Binding a proline-rich loop on an Actinoplanes restriction endonuclease

A loop rich in proline and aliphatic side chains offers plenty of nonpolar surface but few hydrogen-bond donors to orient a partner. This site on a restriction endonuclease from Actinoplanes poses that problem: its loop runs between a glutamate and a serine, with a tryptophan and a leucine on a helix nearby. Every structure and binding effect described here is computed rather than measured.

Target sequence: MNDGYIFYLVGALNREVLAAALTDLTESEVDIGDDGQDDRNWAAPVSCTVTPLIGDLSWHLDIYFTDAVVKTPPTTVAVAFLAARLKTVVAYKEIPLPPSAFWLVDPHGARTRARIYEEDDGYQIDAVERPIAALPLAPVAVIEPWLRS

Starting 64-residue minibinder: RRYDPNLTPEEYEALYQRLRAVLADAKGPDYPDQFSEAQLIALLNVSIAEGYFPDSIEEIRRAQ

Structure prediction before any mutation:
């Protein structure tokens, strides 16, 4: 059972658009808020905690499912859906290691490996494996070749 | 960012087994077997250098 998603945004966050997108994706009621918000609805089938970030990534999305959730699409489906609905690049990790290994998905469904470091002064997109239009200045490099068959 | 914990061979082997467990937890029990030993060692070395395992290293050292 999928317990949720961890996503990163490269761009602005519209909470209403995000809530509607997650509702459509999961066919369930969604609560969205930040850590300090007192009026969260933790009984909702889906909760999304948003946290602002510094650097090349702007928002962290911690999406959690309760047992009441109706539909939990695979991460690759969810990330592409959200990138299109939010009209932004969404980053995620397929496996937790190495820490710098990410995937990026743009609003048109283009997907690339990326190397993203979390530095003391914020996130840095160090390289992408394929150029993407939303990040035209990102350096191009081979990313994590050992993960390919 | 680079992290060099100066591991003993026993600690390195313990981290290798933890790497395999992380992969199995992420993608299923047979997932680590889809990689060669050389691929797993390369992934381990990069993950150590990027600071993935500091808590695991501390746990291993305490158990000794």
């Amino acid at each position: 059972m999928n317990d949720g998603y961890i996503f990163y945004l490269v761009g602005a966050l519209n909470r209403e658009v995000l809530a509607a997108a997650l509702t459509d994706l999961t066919e369930s009621e969604v609560d969205i808020g930040d850590d300090g918000q007192d009026d969260r609805n933790w009984a909702a089938p889906v909760s999304c905690t948003v946290t602002p970030l510094i650097g090349d990534l702007s928002w962290h999305l911690d999406i959690y499912f309760t047992d009441a959730v109706v539909k939990t699409p695979p991460t690759t489906v969810a990330v592409a859906f959200l990138a299109a609905r939010l009209k932004t690049v969404v980053a995620y990790k397929e496996i937790p290691l190495p820490p710098s290994a990410f995937w990026l998905v743009d609003p048109h469904g283009a997907r690339t490996r990326a190397r993203i470091y979390e530095e003391d002064d914020g996130y840095q997109i160090d390289a992408v494996e394929r150029p993407i239009a939303a990040l035209p200045l990102a350096p191009v490099a081979v990313i994590e070749p050992w993960l390919r068959s | 960012r680079r992290y060099d914990p100066n591991l003993t061979p026993e600690e390195y082997e313990a981290l290798y087994q933890r790497l395999r467990a992380v992969l199995a937890d992420a993608k299923g029990p047979d997932y680590p077997d889809q990689f060669s030993e050389a691929q797993l060692i390369a992934l381990l070395n990069v993950s150590i250098a990027e600071g993935y395992f500091p808590d695991s290293i501390e746990e291993i050292r305490r158990a000794q």

The binder's helix 1 lies along target residues E94 to L97, helix 3 meets L97 to S100 and W146, and helix 4 reaches L97 and P99. Throughout, residues numbered above 64 are the target's, and the others named are the binder's. Each design is compared with the template, the best sequence so far.

Design 1. The changes are L23→M and D25→N, in helix 1. L23 grazes I95 and L97, while D25 has no lasting target contact. Computed binding goes up, and this becomes the template. M23 brushes only L97, N25 stays off the target, and Q39 loses its hydrogen bond to the W146 backbone. These contacts do not explain the gain.

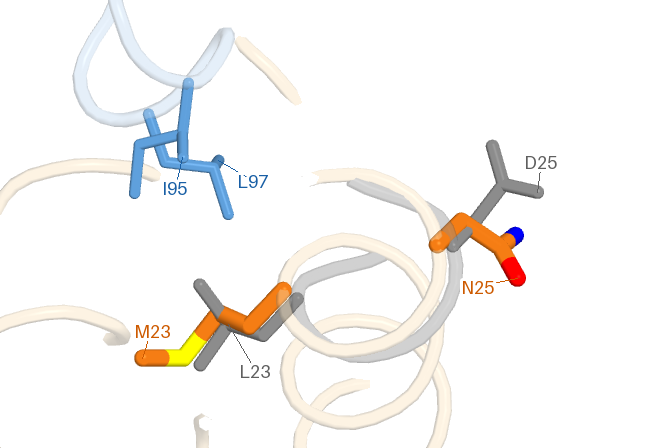
L23→M and D25→N with target I95 and L97, showing old side chains in gray, new ones in orange and target residues in blue. Here and below, any dashes link polar atoms that lie close in one sampled model; only those that persist from model to model count as bonds in the text.

Design 2. S47→P and E50→R in helix 3 accompany Y52→V in helix 4. S47 skims L97 to P99, E50 rests on P99 and hydrogen-bonds to the S100 backbone and side chain, and Y52 covers P96, L97 and P99. The set is predicted to destabilize the complex greatly. No reliable binding mode emerges. Proline may distort the helix, and arginine cannot replace glutamate as a hydrogen-bond acceptor.

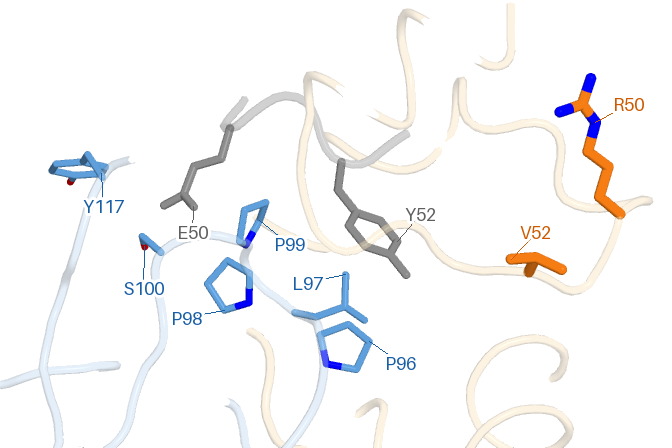
E50→R and Y52→V overlaid on the template's pose, with target P96 to S100.

Design 3. V22→F alters a helix 1 contact with P96 and L97, and E50→D alters the partner of S100. The design is far inferior by the score. Its placement is uncertain. Aspartate keeps the charge but may fall short of S100, or phenylalanine may crowd the loop.

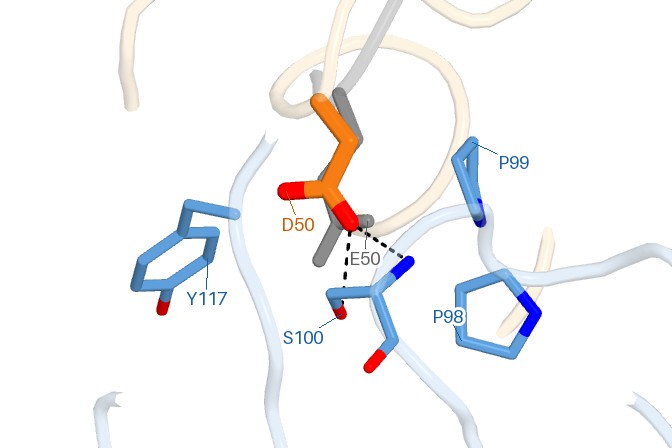
E50→D with target P98, P99, S100 and Y117.

Design 4. Q39→K and A42→I sit in helix 3, where Q39 now touches L147 and hydrogen-bonds to its backbone, and A42 lies against W146. Computed binding goes down sharply. K39 only brushes W146, while I42 keeps that contact. The lost hydrogen bond is a plausible cause, though added bulk at 42 could contribute.

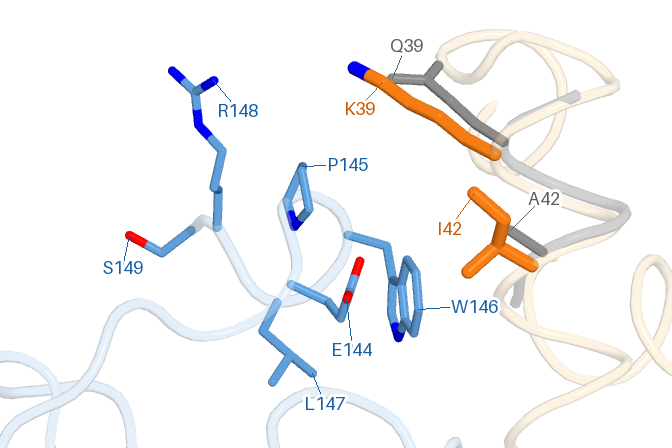
Q39→K and A42→I with target E144 to S149.

Design 5. Q39→I, S47→V and E50→Y replace helix 3 residues that respectively bond to L147, skim the loop and bond to S100. The changes are predicted to destabilize the complex severely. The binder finds no dependable position, perhaps because polar anchors at both ends of the helix change together.

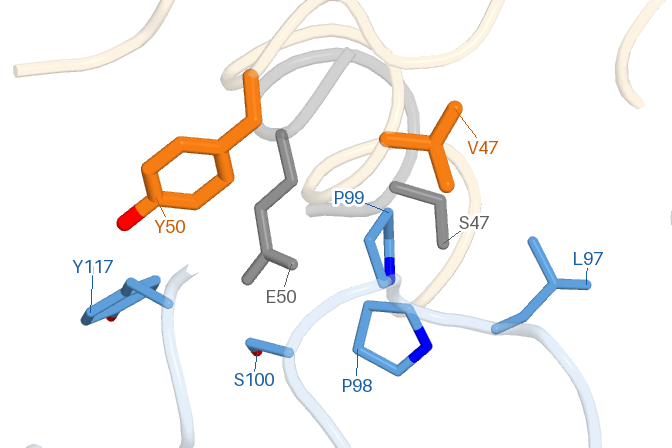
E50→Y and S47→V overlaid on the template's pose, with target L97 to S100.

Design 6. The changes are V22→Q, L43→M and V46→A. V22 touches P96 and L97; in helix 3, L43 spans L97, P98, W146 and L147, and V46 meets P98 and W146. By the score, the result is far inferior. Q22 merely grazes L97 and M43 retains only W146, although A46 keeps both partners. In helix 1, A26 shifts from I95 to P96, and K27 trades its E94 salt bridge for a backbone hydrogen bond. Looser packing around L97 probably lets the binder slip.

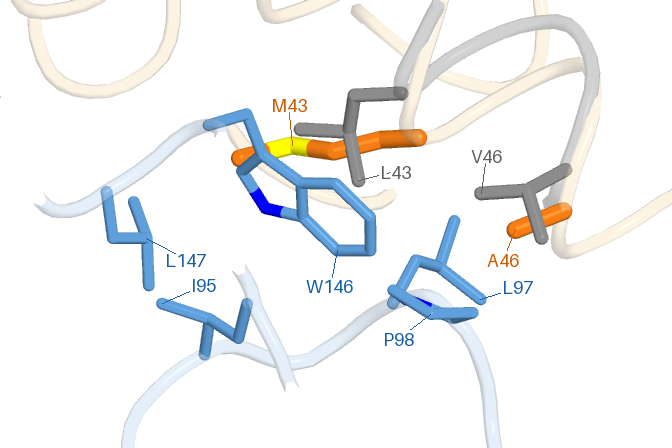
L43→M and V46→A with target L97, P98, W146 and L147.

Design 7. Helix 1 receives L19→F, A26→L and K27→R. L19 touches L97, A26 and K27 meet I95, and K27 forms a salt bridge with E94. Computed binding goes down steeply. No pose can be trusted, but all three side chains grow, so crowding is a reasonable guess.

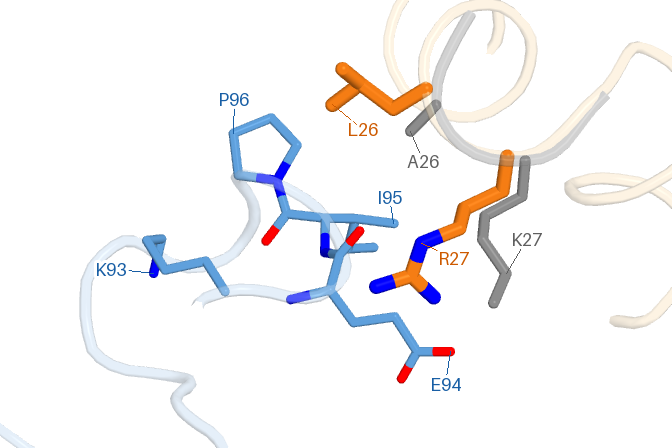
K27→R and A26→L overlaid on the template's pose, with target K93 to P96.

Design 8. L19→M alters a contact with L97, while A49→R and P54→R replace residues in helices 3 and 4 that have no regular target partner. The trio is predicted to stabilize the complex and is carried forward. M19 touches L97 only lightly, and binder F53 now settles against it. Flexible methionine or the removal of proline may let helix 4 adjust, but neither change is tested alone.

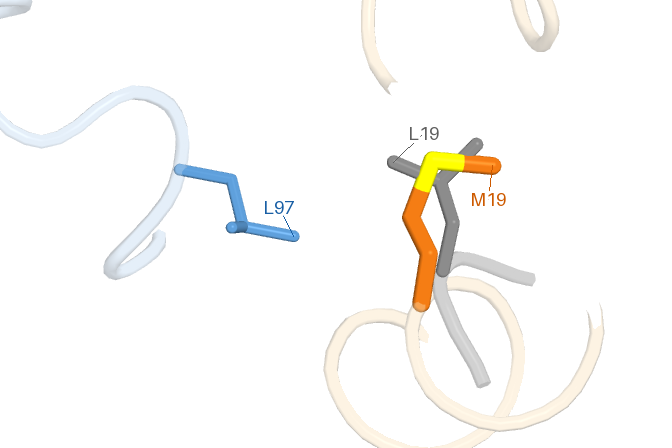
L19→M with target L97.

Design 9. Q39→V, S47→A and R49→E all fall in helix 3. In this template Q39 lies on W146 and bonds to its backbone, S47 skims the loop, and R49 has no consistent contact. The design proves far inferior by the score. Its pose is unresolved. Valine's side chain cannot hydrogen-bond, which may account for part of the loss.

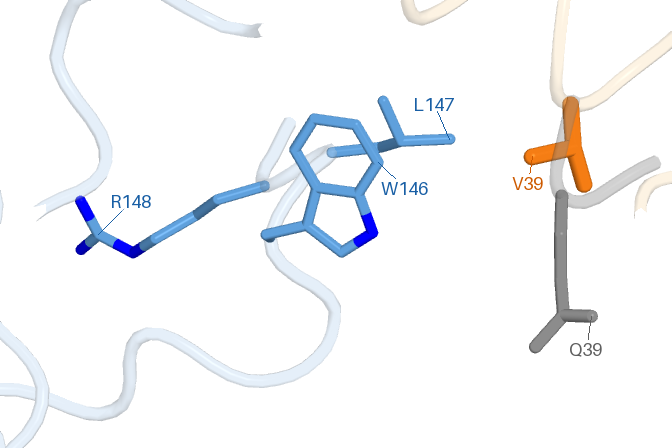
Q39→V with target W146, L147 and R148.

Design 10. E50→R changes the partner of S100, and Y52→E changes the ring covering P96, L97 and P99. Computed binding goes down a long way. No clear arrangement is found. The pair probably sacrifices the S100 hydrogen bonds while putting a charge against nonpolar surface.

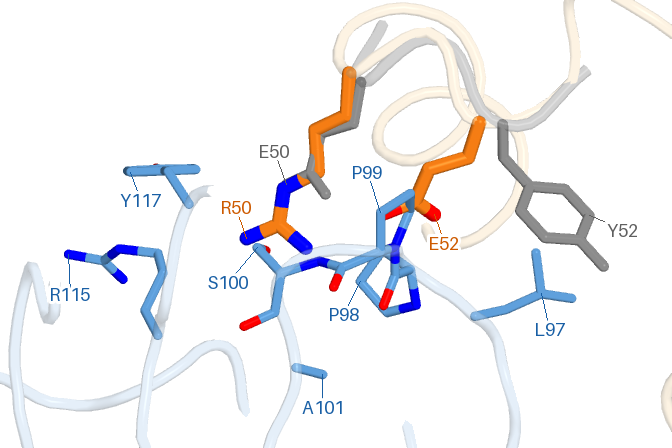
E50→R and Y52→E overlaid on the template's pose, with target L97 to A101, R115 and Y117.

Design 11. V22→H and L43→M replace two neighbors of L97; V22 also meets P96, and L43 reaches W146 and L147. Together they are predicted to destabilize the complex strongly. New contacts cannot be assigned. As in design 6, a more polar residue at 22 accompanies methionine at 43, and either could spoil the fit.

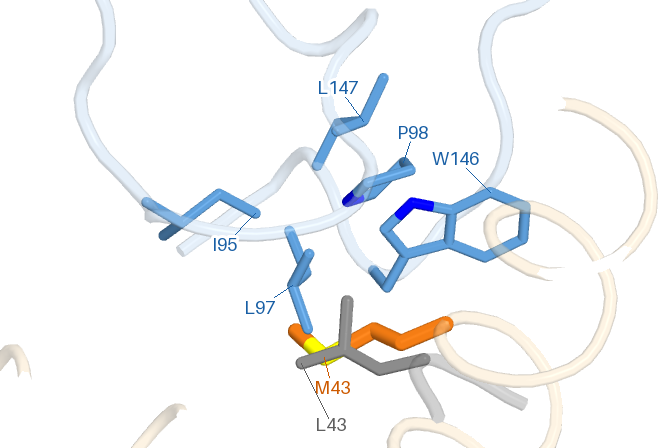
L43→M with target L97, P98, W146 and L147.

Design 12. L43→Q, E50→L and Y52→L alter the bridge from L97 to W146, the partner of S100 and the ring over the prolines. The score marks this design as far inferior. It has no convincing pose, possibly because it puts an amide on nonpolar surface and a hydrocarbon beside hydrogen-bond donors.

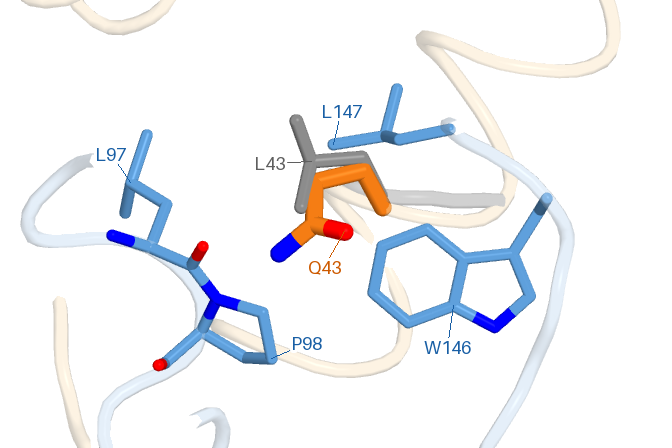
L43→Q overlaid on the template's pose, with target L97, P98, W146 and L147.

Design 13. R1→M comes with Y52→V. The N-terminal R1 forms a salt bridge with E119, and Y52 covers P96, L97 and P99. Computed binding goes down heavily. M1 rests on Y117 without the salt bridge, and V52 misses P96. K27 also loses its E94 salt bridge, while A26 and Y31 leave I95. Lost charge pairing and reduced loop coverage may both matter.

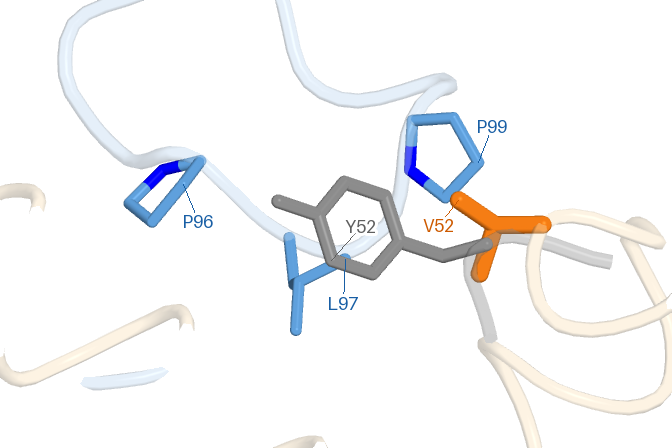
Y52→V with target P96, L97 and P99.

Design 14. K27→M replaces the lysine touching E94 and I95, and Y52→F removes the hydroxyl from the ring over P96, L97 and P99. This design is inferior by the score. M27 keeps only I95 and F52 loses P96, while Y31 leaves I95 and A42 leaves W146. The missing salt bridge, the shorter reach at 52, or both are likely responsible.

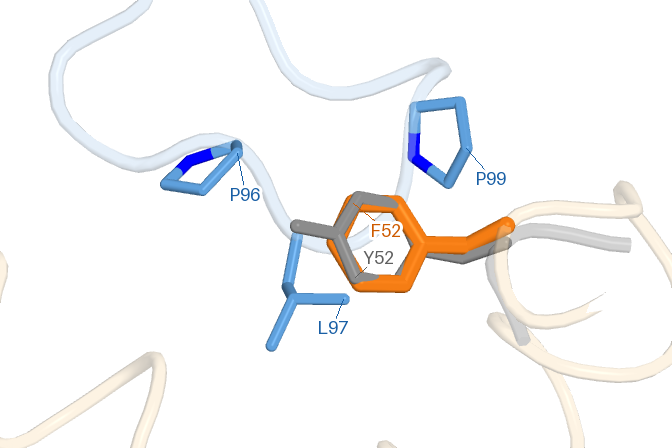
Y52→F with target P96, L97 and P99.

Design 15. R2→N lies in the N-terminal loop and S56→D in helix 4; neither old residue holds a target contact. Computed binding goes up, and both changes join the template. The new residues also stay off the target, so contacts offer no explanation. An effect on the binder's own fold or charge is possible.

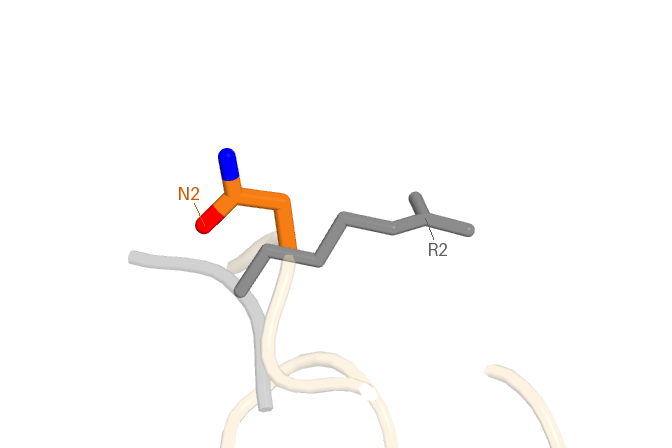
R2→N, with no target residue near enough to draw.

Design 16. S47→R and E50→K replace the serine skimming L97 to P99 and the glutamate bonded to S100. The pair is predicted to destabilize the complex greatly. The binder cannot be placed reliably. Arginine may be too large for position 47, and lysine's charged side chain cannot accept hydrogen bonds.

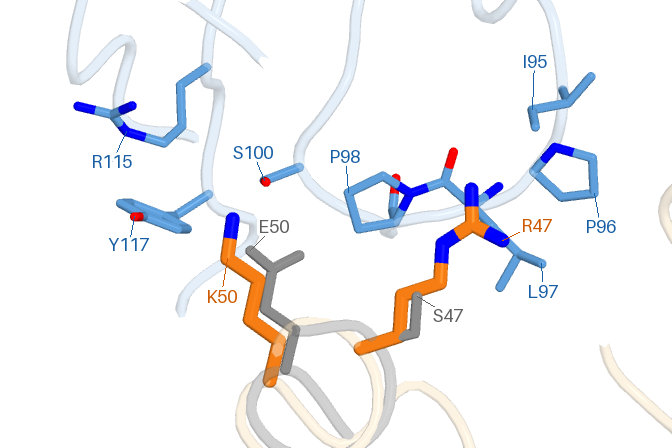
E50→K and S47→R overlaid on the template's pose, with target I95 to P98, S100 and Y117.

Design 17. S47→E and E50→M alter the same contacts along L97 to S100. Computed binding goes down drastically. No settled pose results, suggesting that a carboxylate at 47, beside nonpolar residues, cannot stand in for the one at 50.

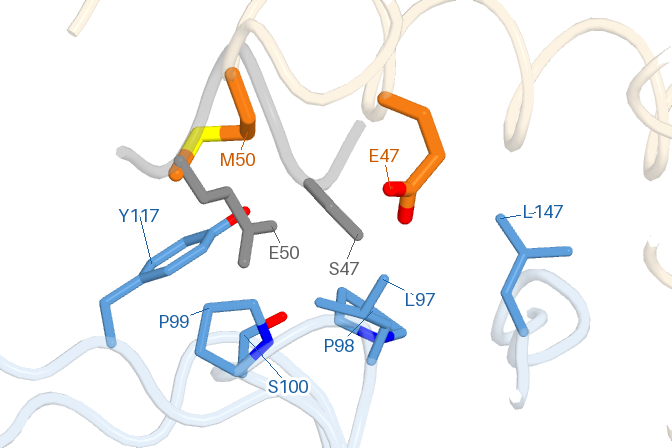
E50→M and S47→E with target L97 to S100, Y117 and L147.

The best overall is design 15, carrying R2→N, L19→M, L23→M, D25→N, A49→R, P54→R and S56→D. It is far superior to the start by the score, and its interface is predicted with confidence.

Final sequence: RNYDPNLTPEEYEALYQRMRAVMANAKGPDYPDQFSEAQLIALLNVSIREGYFRDDIEEIRRAQ

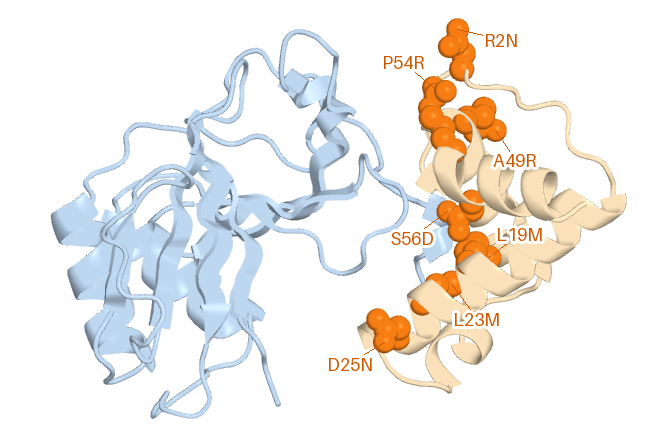
The final complex, with the target pale blue, the binder pale orange and side chains that differ from the start as orange spheres.

The predictions favor a close-fitting nonpolar center. M19, V22, L43, Y52 and F53 surround the target's L97, A26 and Y31 meet I95, and A42, L43 and V46 lie against W146. Aliphatic side chains of modest size appear to suit 22, 26, 42, 43 and 46, while tyrosine at 52 reaches both P96 and P99. At the rim, the favored polar contacts are glutamate at 50 for S100, glutamine at 39 for the backbone around W146 to R148, lysine at 27 for E94 and arginine at 1 for E119.

The predictions disfavor removing these polar partners, adding polarity or bulk to the center, and replacing the small S47. Because every design combines changes, these preferences are inferences, particularly for S47, which only changes alongside Q39 or E50. The computed gains come from preserving the main contacts while varying their margins, as with methionine at 19 and 23, together with positions off the interface.